# Fitting a small helical binder to a dimeric dUTPase

The target is a dimeric dUTPase from Eubacteriales, a type of enzyme that hydrolyses dUTP and helps keep uracil out of DNA. The chain shown may be just one domain of it.

Target sequence: MSKFIDLNYIKKEQKSFLEHLKSIKGINYQESKFEVPIWLTLALLTELVEVLNETKIHKWWDRSPVNQDRLKEELADLLSHLGNLANELDVDLIASVEETQTTSLENQFIYIAYKITTLPWRKMFGKHKLDTLIVKYVELVYSLGFDMEEIKEAYFKKMEMNYSDPKFMGS

Starting binder, 66 residues: MKSPVEIYLELFKEHGSDPEKVLILVVEYLKANGIADDDDVAYTAKKLKSNPEYGKELIEAILEEQ

A model of the two together, with the target as the first chain:
């Protein structure tokens, strides 16, 4: 049975945060008419790698325990950019997640990275690609042992820190 | 690389009697240019067969990308 998860609150919050940044720093990226903006593709990929780093699944030399709070923080950062993508594409951020066996964590990361690096023309496949990404994101969250309410908490904690961070404030 | 409208119109001139083929070829063009992948081609083919309105939506999206 599929589970319906509405993440549109992320879209609203990310739109407000970007307008805040534009009001104090101006627009600092070039929008393409056809393609998903390259900065967003790179931001999504960067945050995916940060999530991977916190899982330590590729770090055979690091035997320290996973920092669960940092992992949730990086998952929230990745979700924030999925919200930015949803706003760029003007589509809903909704996941319909089925109760199924997932693939290995390694394969989940590889597949998500593949989908990020092949983001399509904006309107042609934007909804399809985003729907796929958000479902795979939620599956990754579950595979890592969290629920989406924990991620929502981490997201708002991060947003509070962002609004008070000197690098996101006017000079 | 050609815009979505440009490639659609070129392929329509040659294959317009088969509109599903035109749309699949547009996605193959995107794949050849590193913007789409095999899953996008398969998704397009599946949706075109299963949803009569999908082809119209995709054409509208292509025309709006100008």
């Amino acid at each position: 049975m599929s589970k319906f998860i509405d993440l549109n609150y992320i879209k609203k919050e990310q739109k407000s945060f970007l307008e805040h940044l534009k009001s104090i720093k101006g627009i600092n990226y070039q929008e393409s008419k056809f393609e998903v903006p390259i900065w967003l593709t790179l931001a999504l990929l960067t945050e995916l790698v940060e999530v991977l780093n916190e899982t330590k699944i590729h770090k055979w030399w690091d035997r320290s325990p996973v920092n669960q709070d940092r992992l949730k923080e990086e998952l929230a950062d990745l979700l924030s950019h999925l919200g930015n993508l949803a706003n760029e594409l003007d589509v809903d951020l909704i996941a319909s997640v089925e109760e199924t066996q997932t693939t290995s964590l390694e394969n989940q990361f590889i597949y998500i990275a593949y989908k990020i690096t092949t983001l399509p023309w904006r309107k042609m496949f934007g909804k399809h690609k985003l729907d796929t990404l958000i479902v795979k994101y939620v599956e990754l969250v579950y595979s890592l042992g969290f629920d989406m309410e924990e991620i929502k908490e981490a997201y708002f904690k991060k947003m509070e820190m962002n609004y008070s961070d000197p690098k996101f404030m006017g000079s | 690389m050609k815009s979505p409208v440009e490639i659609y119109l070129e392929l329509f001139k040659e294959h317009g009697s088969d509109p599903e083929k035109v749309l699949i070829l547009v996605v193959e063009y995107l794949k050849a240019n590193g913007i789409a992948d095999d899953d996008d081609v398969a998704y397009t083919a599946k949706k075109l067969k299963s949803n009569p309105e999908y082809g119209k939506e995709l054409i509208e999206a292509i025309l709006e990308e100008q």

The site combines the target's aromatic and hydrophobic F34, Y114, P120, W121, M124 and F125 with its polar T118 and H128 and basic K115, R122 and K129. Every structure and binding effect here comes from computer prediction, not measurement.

Each round makes substitutions in the running best, initially the starting binder, and is compared with it.

## Round 1: D39E

Would you expect D39E to destabilise the complex? Yes, that is the prediction. In helix 3, binder D39 hydrogen-bonds to target Y111 and forms a salt bridge with K115. Glutamate keeps the charge but adds a carbon, which may misplace it in this setting. No reliable pose emerges, so D39 stays.

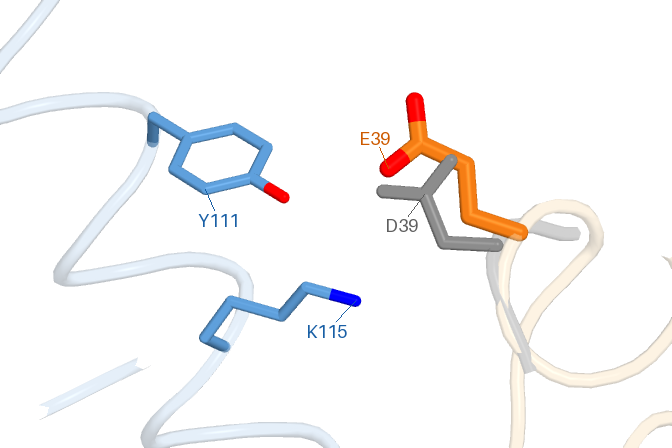
D39E overlaid on the earlier pose near target Y111 and K115, with the old side chain gray, the new one orange and target residues blue. These views use one predicted model apiece and draw its polar contacts as dashes; the text follows the consensus of the predictions, so the two can differ.

## Round 2: Y43Q

How does Y43Q change predicted binding? It erodes it. Binder Y43, in helix 3, rests against target H128. Glutamine lacks the broad ring that probably suits this contact, and its placement on the target is uncertain. Tyrosine stays.

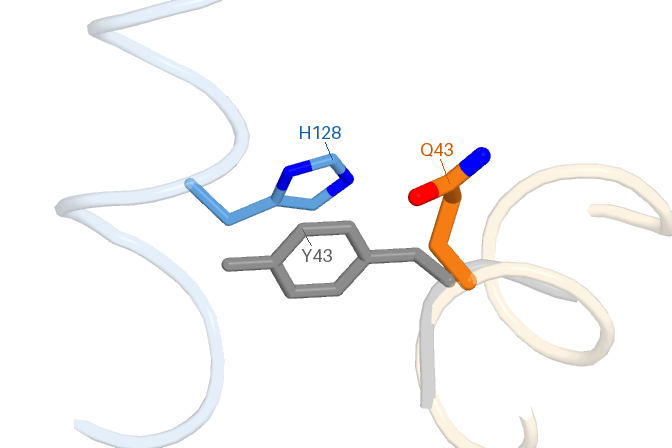
Y43Q overlaid on the earlier pose beside target H128.

## Round 3: A36L

Is A36L modelled as stronger, weaker or unchanged? About unchanged. The binder's loop alanine only grazes target T118, whereas leucine reaches hydrophobic P120 and F125. But the pose shifts, and contacts are traded: binder L30 leaves target W121, while binder A61 moves from target K123 to M124. The gains and losses may cancel, and the substitution is not kept.

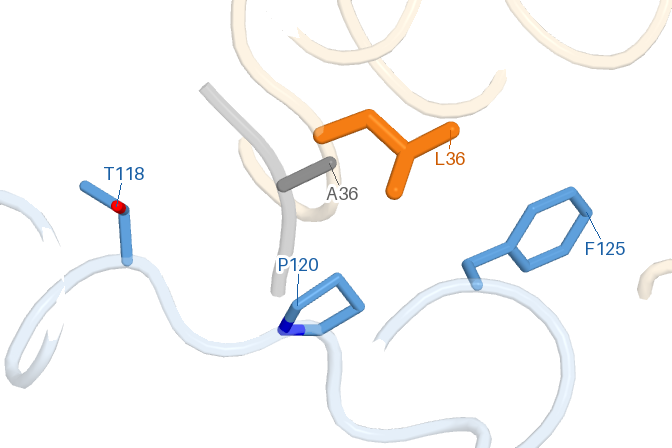
A36L with target T118, P120 and F125.

## Round 4: D38I, A61R, E65Y

Would D38I, A61R and E65Y destabilise the complex? They likely do, and no dependable pose results. Binder D38, in helix 3, only skims target Y114. In helix 4, binder A61 and E65 both touch target K123, and E65 also meets F34. Adding a positive charge and removing a negative one near that lysine could be unfavourable. All three are dropped.

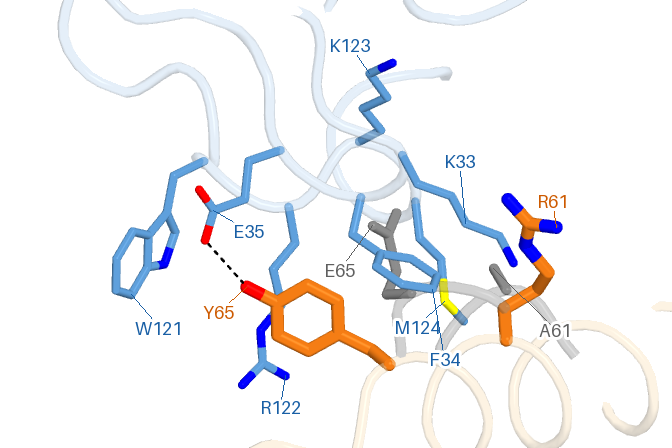
E65Y and A61R among target F34, R122, K123 and M124.

## Round 5: D37L, A61I, Q66R

What do D37L, A61I and Q66R do to predicted binding? They weaken it, leaving the pose unresolved. The binder's loop D37 pairs with target K115 and K129 and hydrogen-bonds to T118, none of which leucine can do. That is a plausible cause, though binder A61 also grows beside target K123, and the barely engaged last residue gains a charge. None is kept.

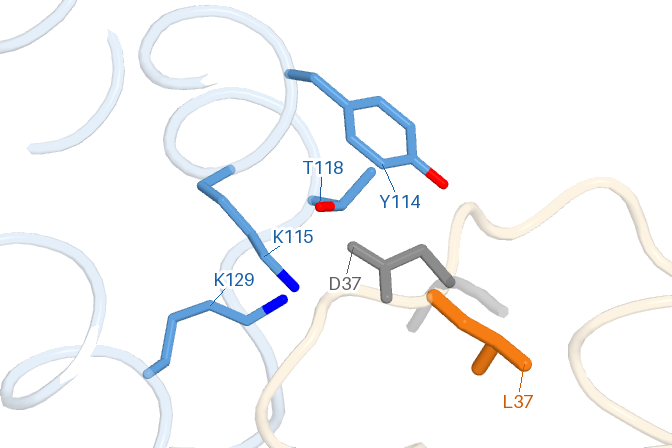
D37L overlaid on the earlier pose near target Y114, K115, T118 and K129.

## Round 6: P4G, Y29Q, L58I

Do P4G, Y29Q and L58I model as stronger, weaker or unchanged? Weaker, with no trustworthy pose. Binder P4 (helix 1) and Y29 (helix 2) both lean on target W121, while binder L58 (helix 4) meets target M124 and F125. Removing two rings and reshaping the leucine may loosen this hydrophobic packing. The set is discarded.

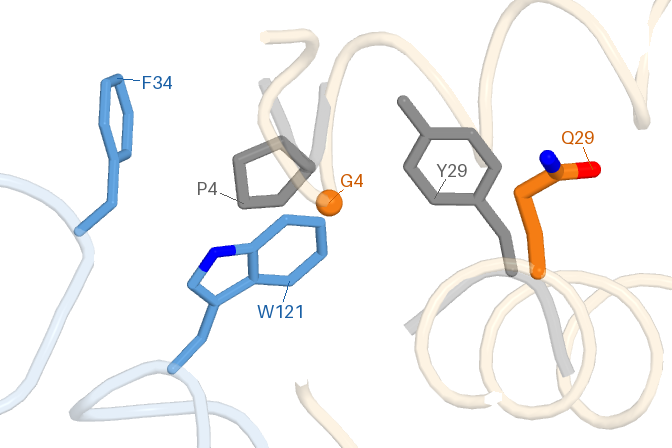
P4G and Y29Q overlaid on the earlier pose by target F34 and W121.

## Round 7: V27I, D39E, E64K

Should V27I, D39E and E64K destabilise the complex? The prediction says yes, and offers no settled pose. Binder V27, in helix 2, touches target F125, and E64K reverses a helix 4 charge that pairs with target K123. D39E already fares poorly alone, so the other two are hard to judge. The starting binder remains the running best.

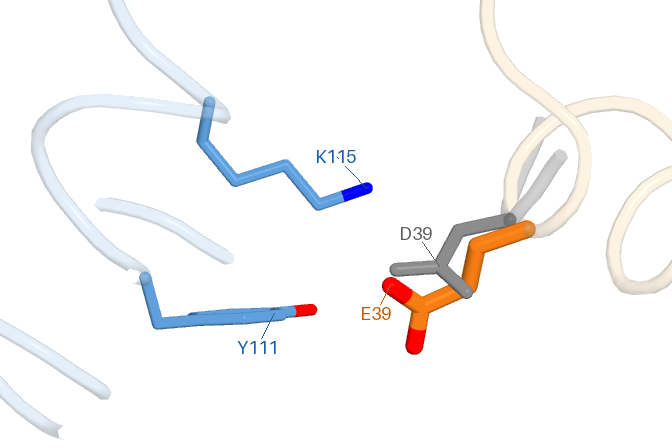
D39E overlaid on the earlier pose beside target Y111 and K115.

## Round 8: P4I, I35G, A36L

How do P4I, I35G and A36L affect predicted binding? They boost it greatly. Binder position 4 trades target F34 and W121 for R122. Loop position 35 gives up its packing against target P120 and W121, while binder L36 settles on target P120 and F125. The pose shifts, and binder E65 gains a salt bridge to target R122.

A36L alone changes little, so the gain appears to need at least one of its companions. Perhaps flexible glycine lets the loop seat the leucine better. All three enter the running best.

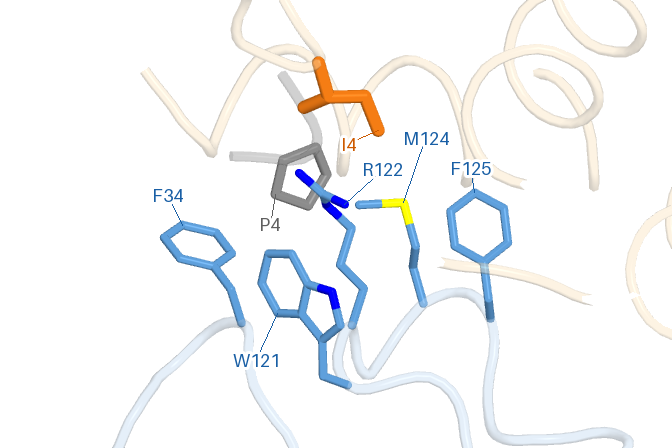
P4I with target F34, W121, R122, M124 and F125.

## Round 9: D40E, S50E, E65K

Are D40E, S50E and E65K predicted to make a stronger, weaker or similar binder? Much weaker, with no reliable pose. In helix 3, binder D40 bonds with target H128 and K129, while binder S50 has no lasting contact. Lengthening D40 may disturb its fit, and E65K puts a positive charge against target R122. None is carried forward.

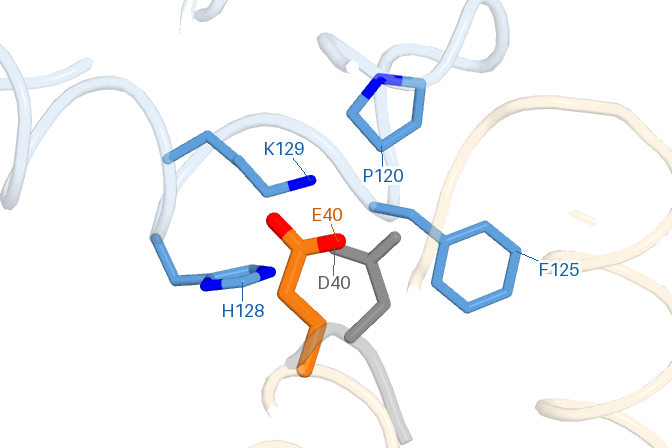
D40E overlaid on the earlier pose near target F125, H128 and K129.

## Round 10: L30F, E65K

Would you expect L30F and E65K to destabilise the complex? Yes, sharply in the prediction, and the pose is uncertain. Binder L30, in helix 2, sits against target F125, where a ring may be too bulky. E65K again removes the salt bridge to target R122, making it a recurring suspect, although it is never tested alone. Both are dropped.

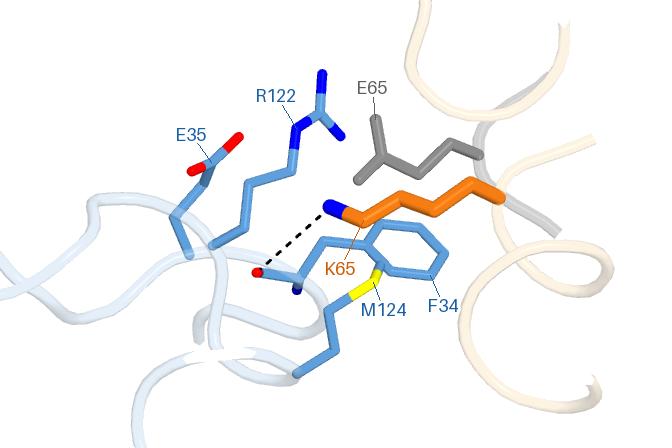
E65K with target F34, E35, R122 and M124.

## Round 11: I4L, E64P

How do I4L and E64P change modelled binding? They erode it badly, leaving no convincing pose. Leucine reshapes the binder side chain lying against target R122. Proline removes binder E64's contacts with target K33 and F34, and may distort the end of helix 4. Neither is kept.

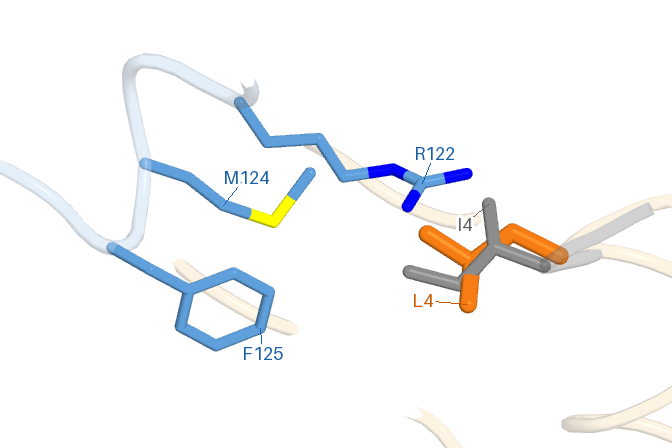
I4L overlaid on the earlier pose by target R122, M124 and F125.

## Round 12: D39E, S50E

Where do D39E and S50E fall: stronger, weaker or unchanged? Stronger, by prediction. Binder E39 keeps the salt bridge to target K115 and also reaches H128, while binder G35 gains a backbone hydrogen bond with target W121. Binder position 50 still has no lasting contact.

Unlike in round 1, the pose has shifted, which may suit the longer acid, though E50 could also contribute indirectly. Both join the running best.

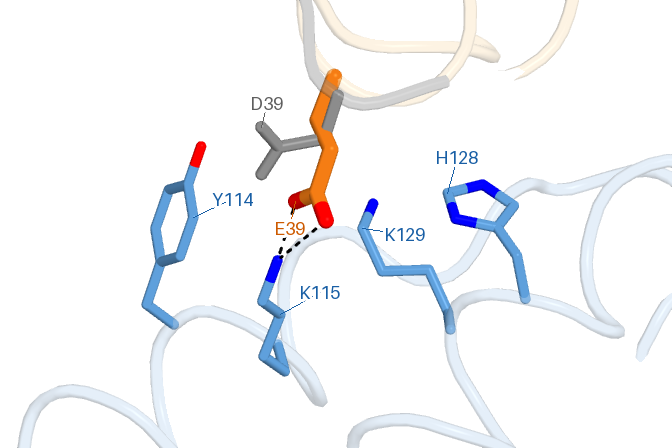
D39E with target Y114, K115, H128 and K129.

## Round 13: G34F, L36F

Would G34F and L36F destabilise the complex? They likely do, severely, and no clear pose emerges. The binder's G34 just brushes target W121, and its L36 fits against target P120 and F125. Two large rings may crowd this loop, which also loses a flexible glycine. Both are dropped.

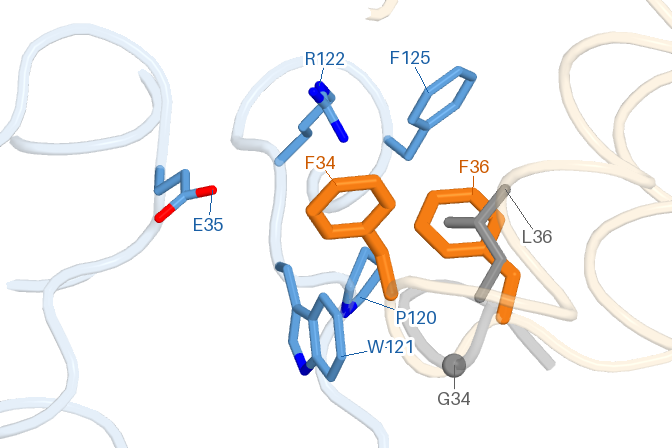
Binder L36F and G34F overlaid on the earlier pose near target P120, W121, R122 and F125.

## Round 14: E39T

What does E39T do to predicted binding? It weakens it greatly. Short, uncharged threonine loses the salt bridge to target K115 and hardly reaches H128. Binder G35's backbone bond to target W121 disappears too. This single substitution suggests that charge and reach matter here, and E39 stays.

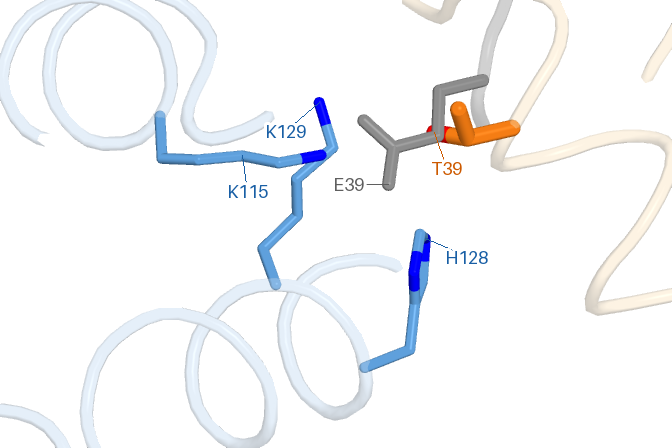
E39T with target K115, H128 and K129.

## Round 15: E64L

Is E64L modelled as stronger, weaker or unchanged? Weaker. Binder E64 lies against target F34, but leucine, although hydrophobic, scarcely touches that ring. Binder G35's bond to target W121 is also lost, hinting at an effect beyond helix 4. Leucine is not kept.

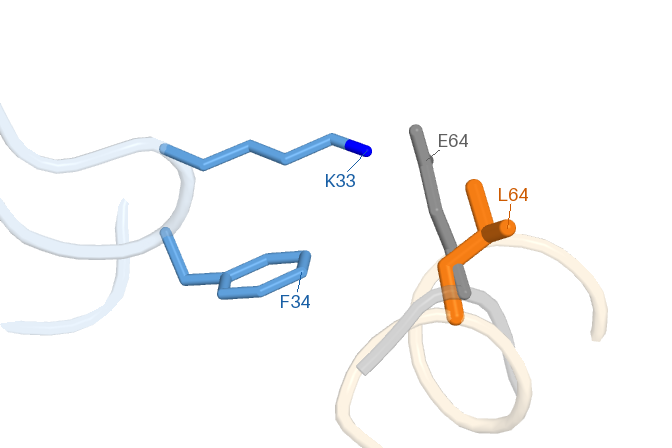
E64L beside target K33 and F34.

## Round 16: E64A

Would you expect E64A to destabilise the complex? No, the complex is likely stabilised. Like leucine, alanine only grazes target F34, so that contact does not explain the gain. A small, helix-friendly residue may simply be easier to accommodate, and binder G35's backbone bond survives this time. A64 enters the running best.

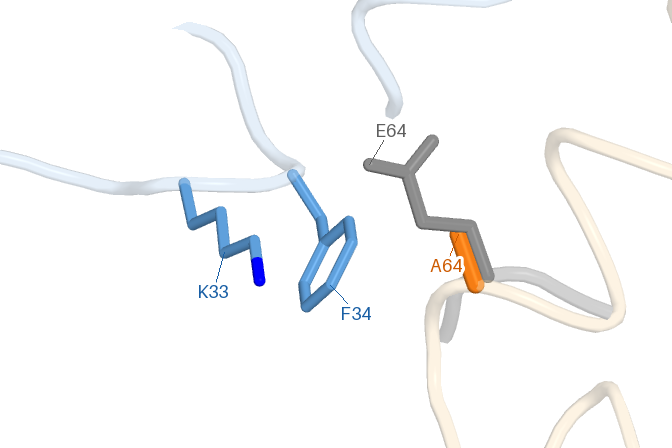
E64A beside target K33 and F34.

## Round 17: G35S, L36F, T44V

How do G35S, L36F and T44V alter predicted binding? They reduce it steeply. Binder position 35 swaps its backbone bond with target W121 for one to K129. Binder F36 keeps target F125 but loses P120, and binder D37 moves from target K129 to K115. Binder position 44, in helix 3, stays marginal to the interface. The loop seems to sit less well, and all three are dropped.

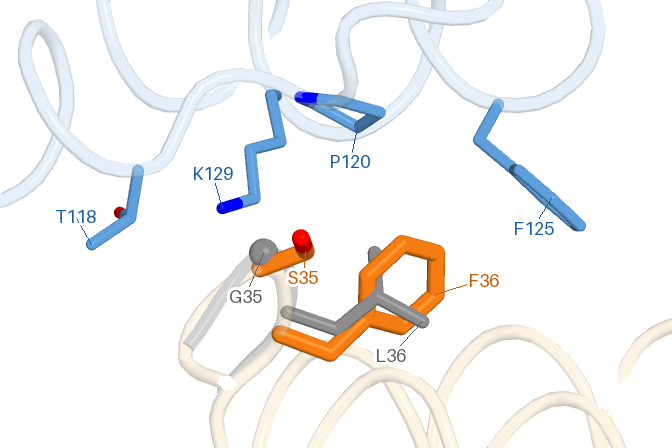
L36F and G35S near target T118, P120, F125 and K129, with the old binder overlaid on the new pose.

## Round 18: D40E, I59A, A64E

Do D40E, I59A and A64E model as stronger, weaker or unchanged? Much weaker. Binder E40 keeps the hydrogen bond to target H128 but loses the K129 salt bridge, and binder E39 slips off H128. I59A trims a helix 4 residue with no lasting target contact, possibly loosening the fold, while A64E undoes round 16. Any could contribute, and none is kept.

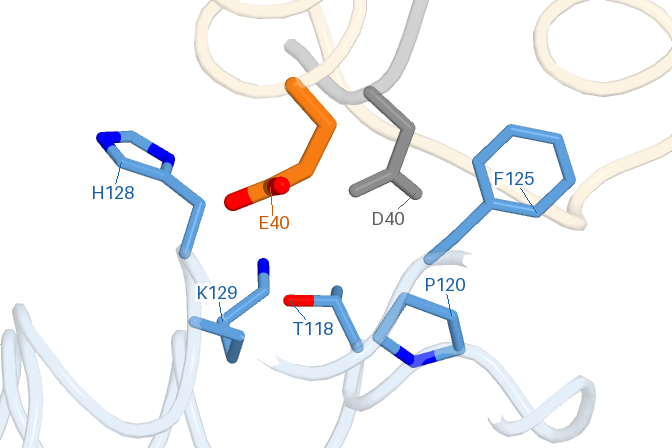
D40E with target F125, H128 and K129.

## What this target wants

The best design overall comes from round 16 and carries P4I, I35G, A36L, D39E, S50E and E64A. It is predicted to bind far better than the start, with a confidently modelled interface.

Final binder: MKSIVEIYLELFKEHGSDPEKVLILVVEYLKANGGLDDEDVAYTAKKLKENPEYGKELIEAILAEQ

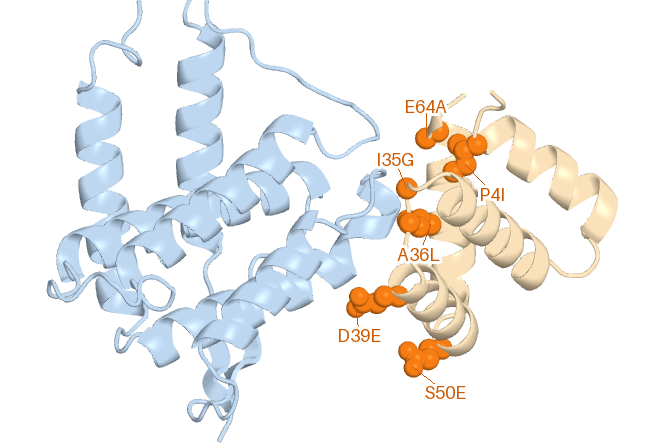
The final complex, with the target pale blue, the binder pale orange and side chains that differ from the start as orange spheres.

The predictions favour aliphatic side chains on the target's hydrophobic patch. Binder V27, L30 and L36 cover target F125, with L36 also meeting P120, while binder A61 and I62 touch target M124. Glycine at binder position 35 bonds backbone to backbone with target W121, and binder I4 lies along target R122.

Around this patch, they favour acids facing the target's basic residues: binder D37 and D40 with K129, E39 with K115, and E65 with R122. Length appears to matter, and the preferred length can depend on the pose. Binder Y43 supplies a ring against target H128, and position 64 does best as a small alanine.

Avoid glutamine at binder position 43, threonine at 39 and leucine at 64, each unfavourable alone. Lysine at 65, glutamate at 40 and phenylalanine at 30, 34 or 36 also look risky, though they were only tried alongside other substitutions.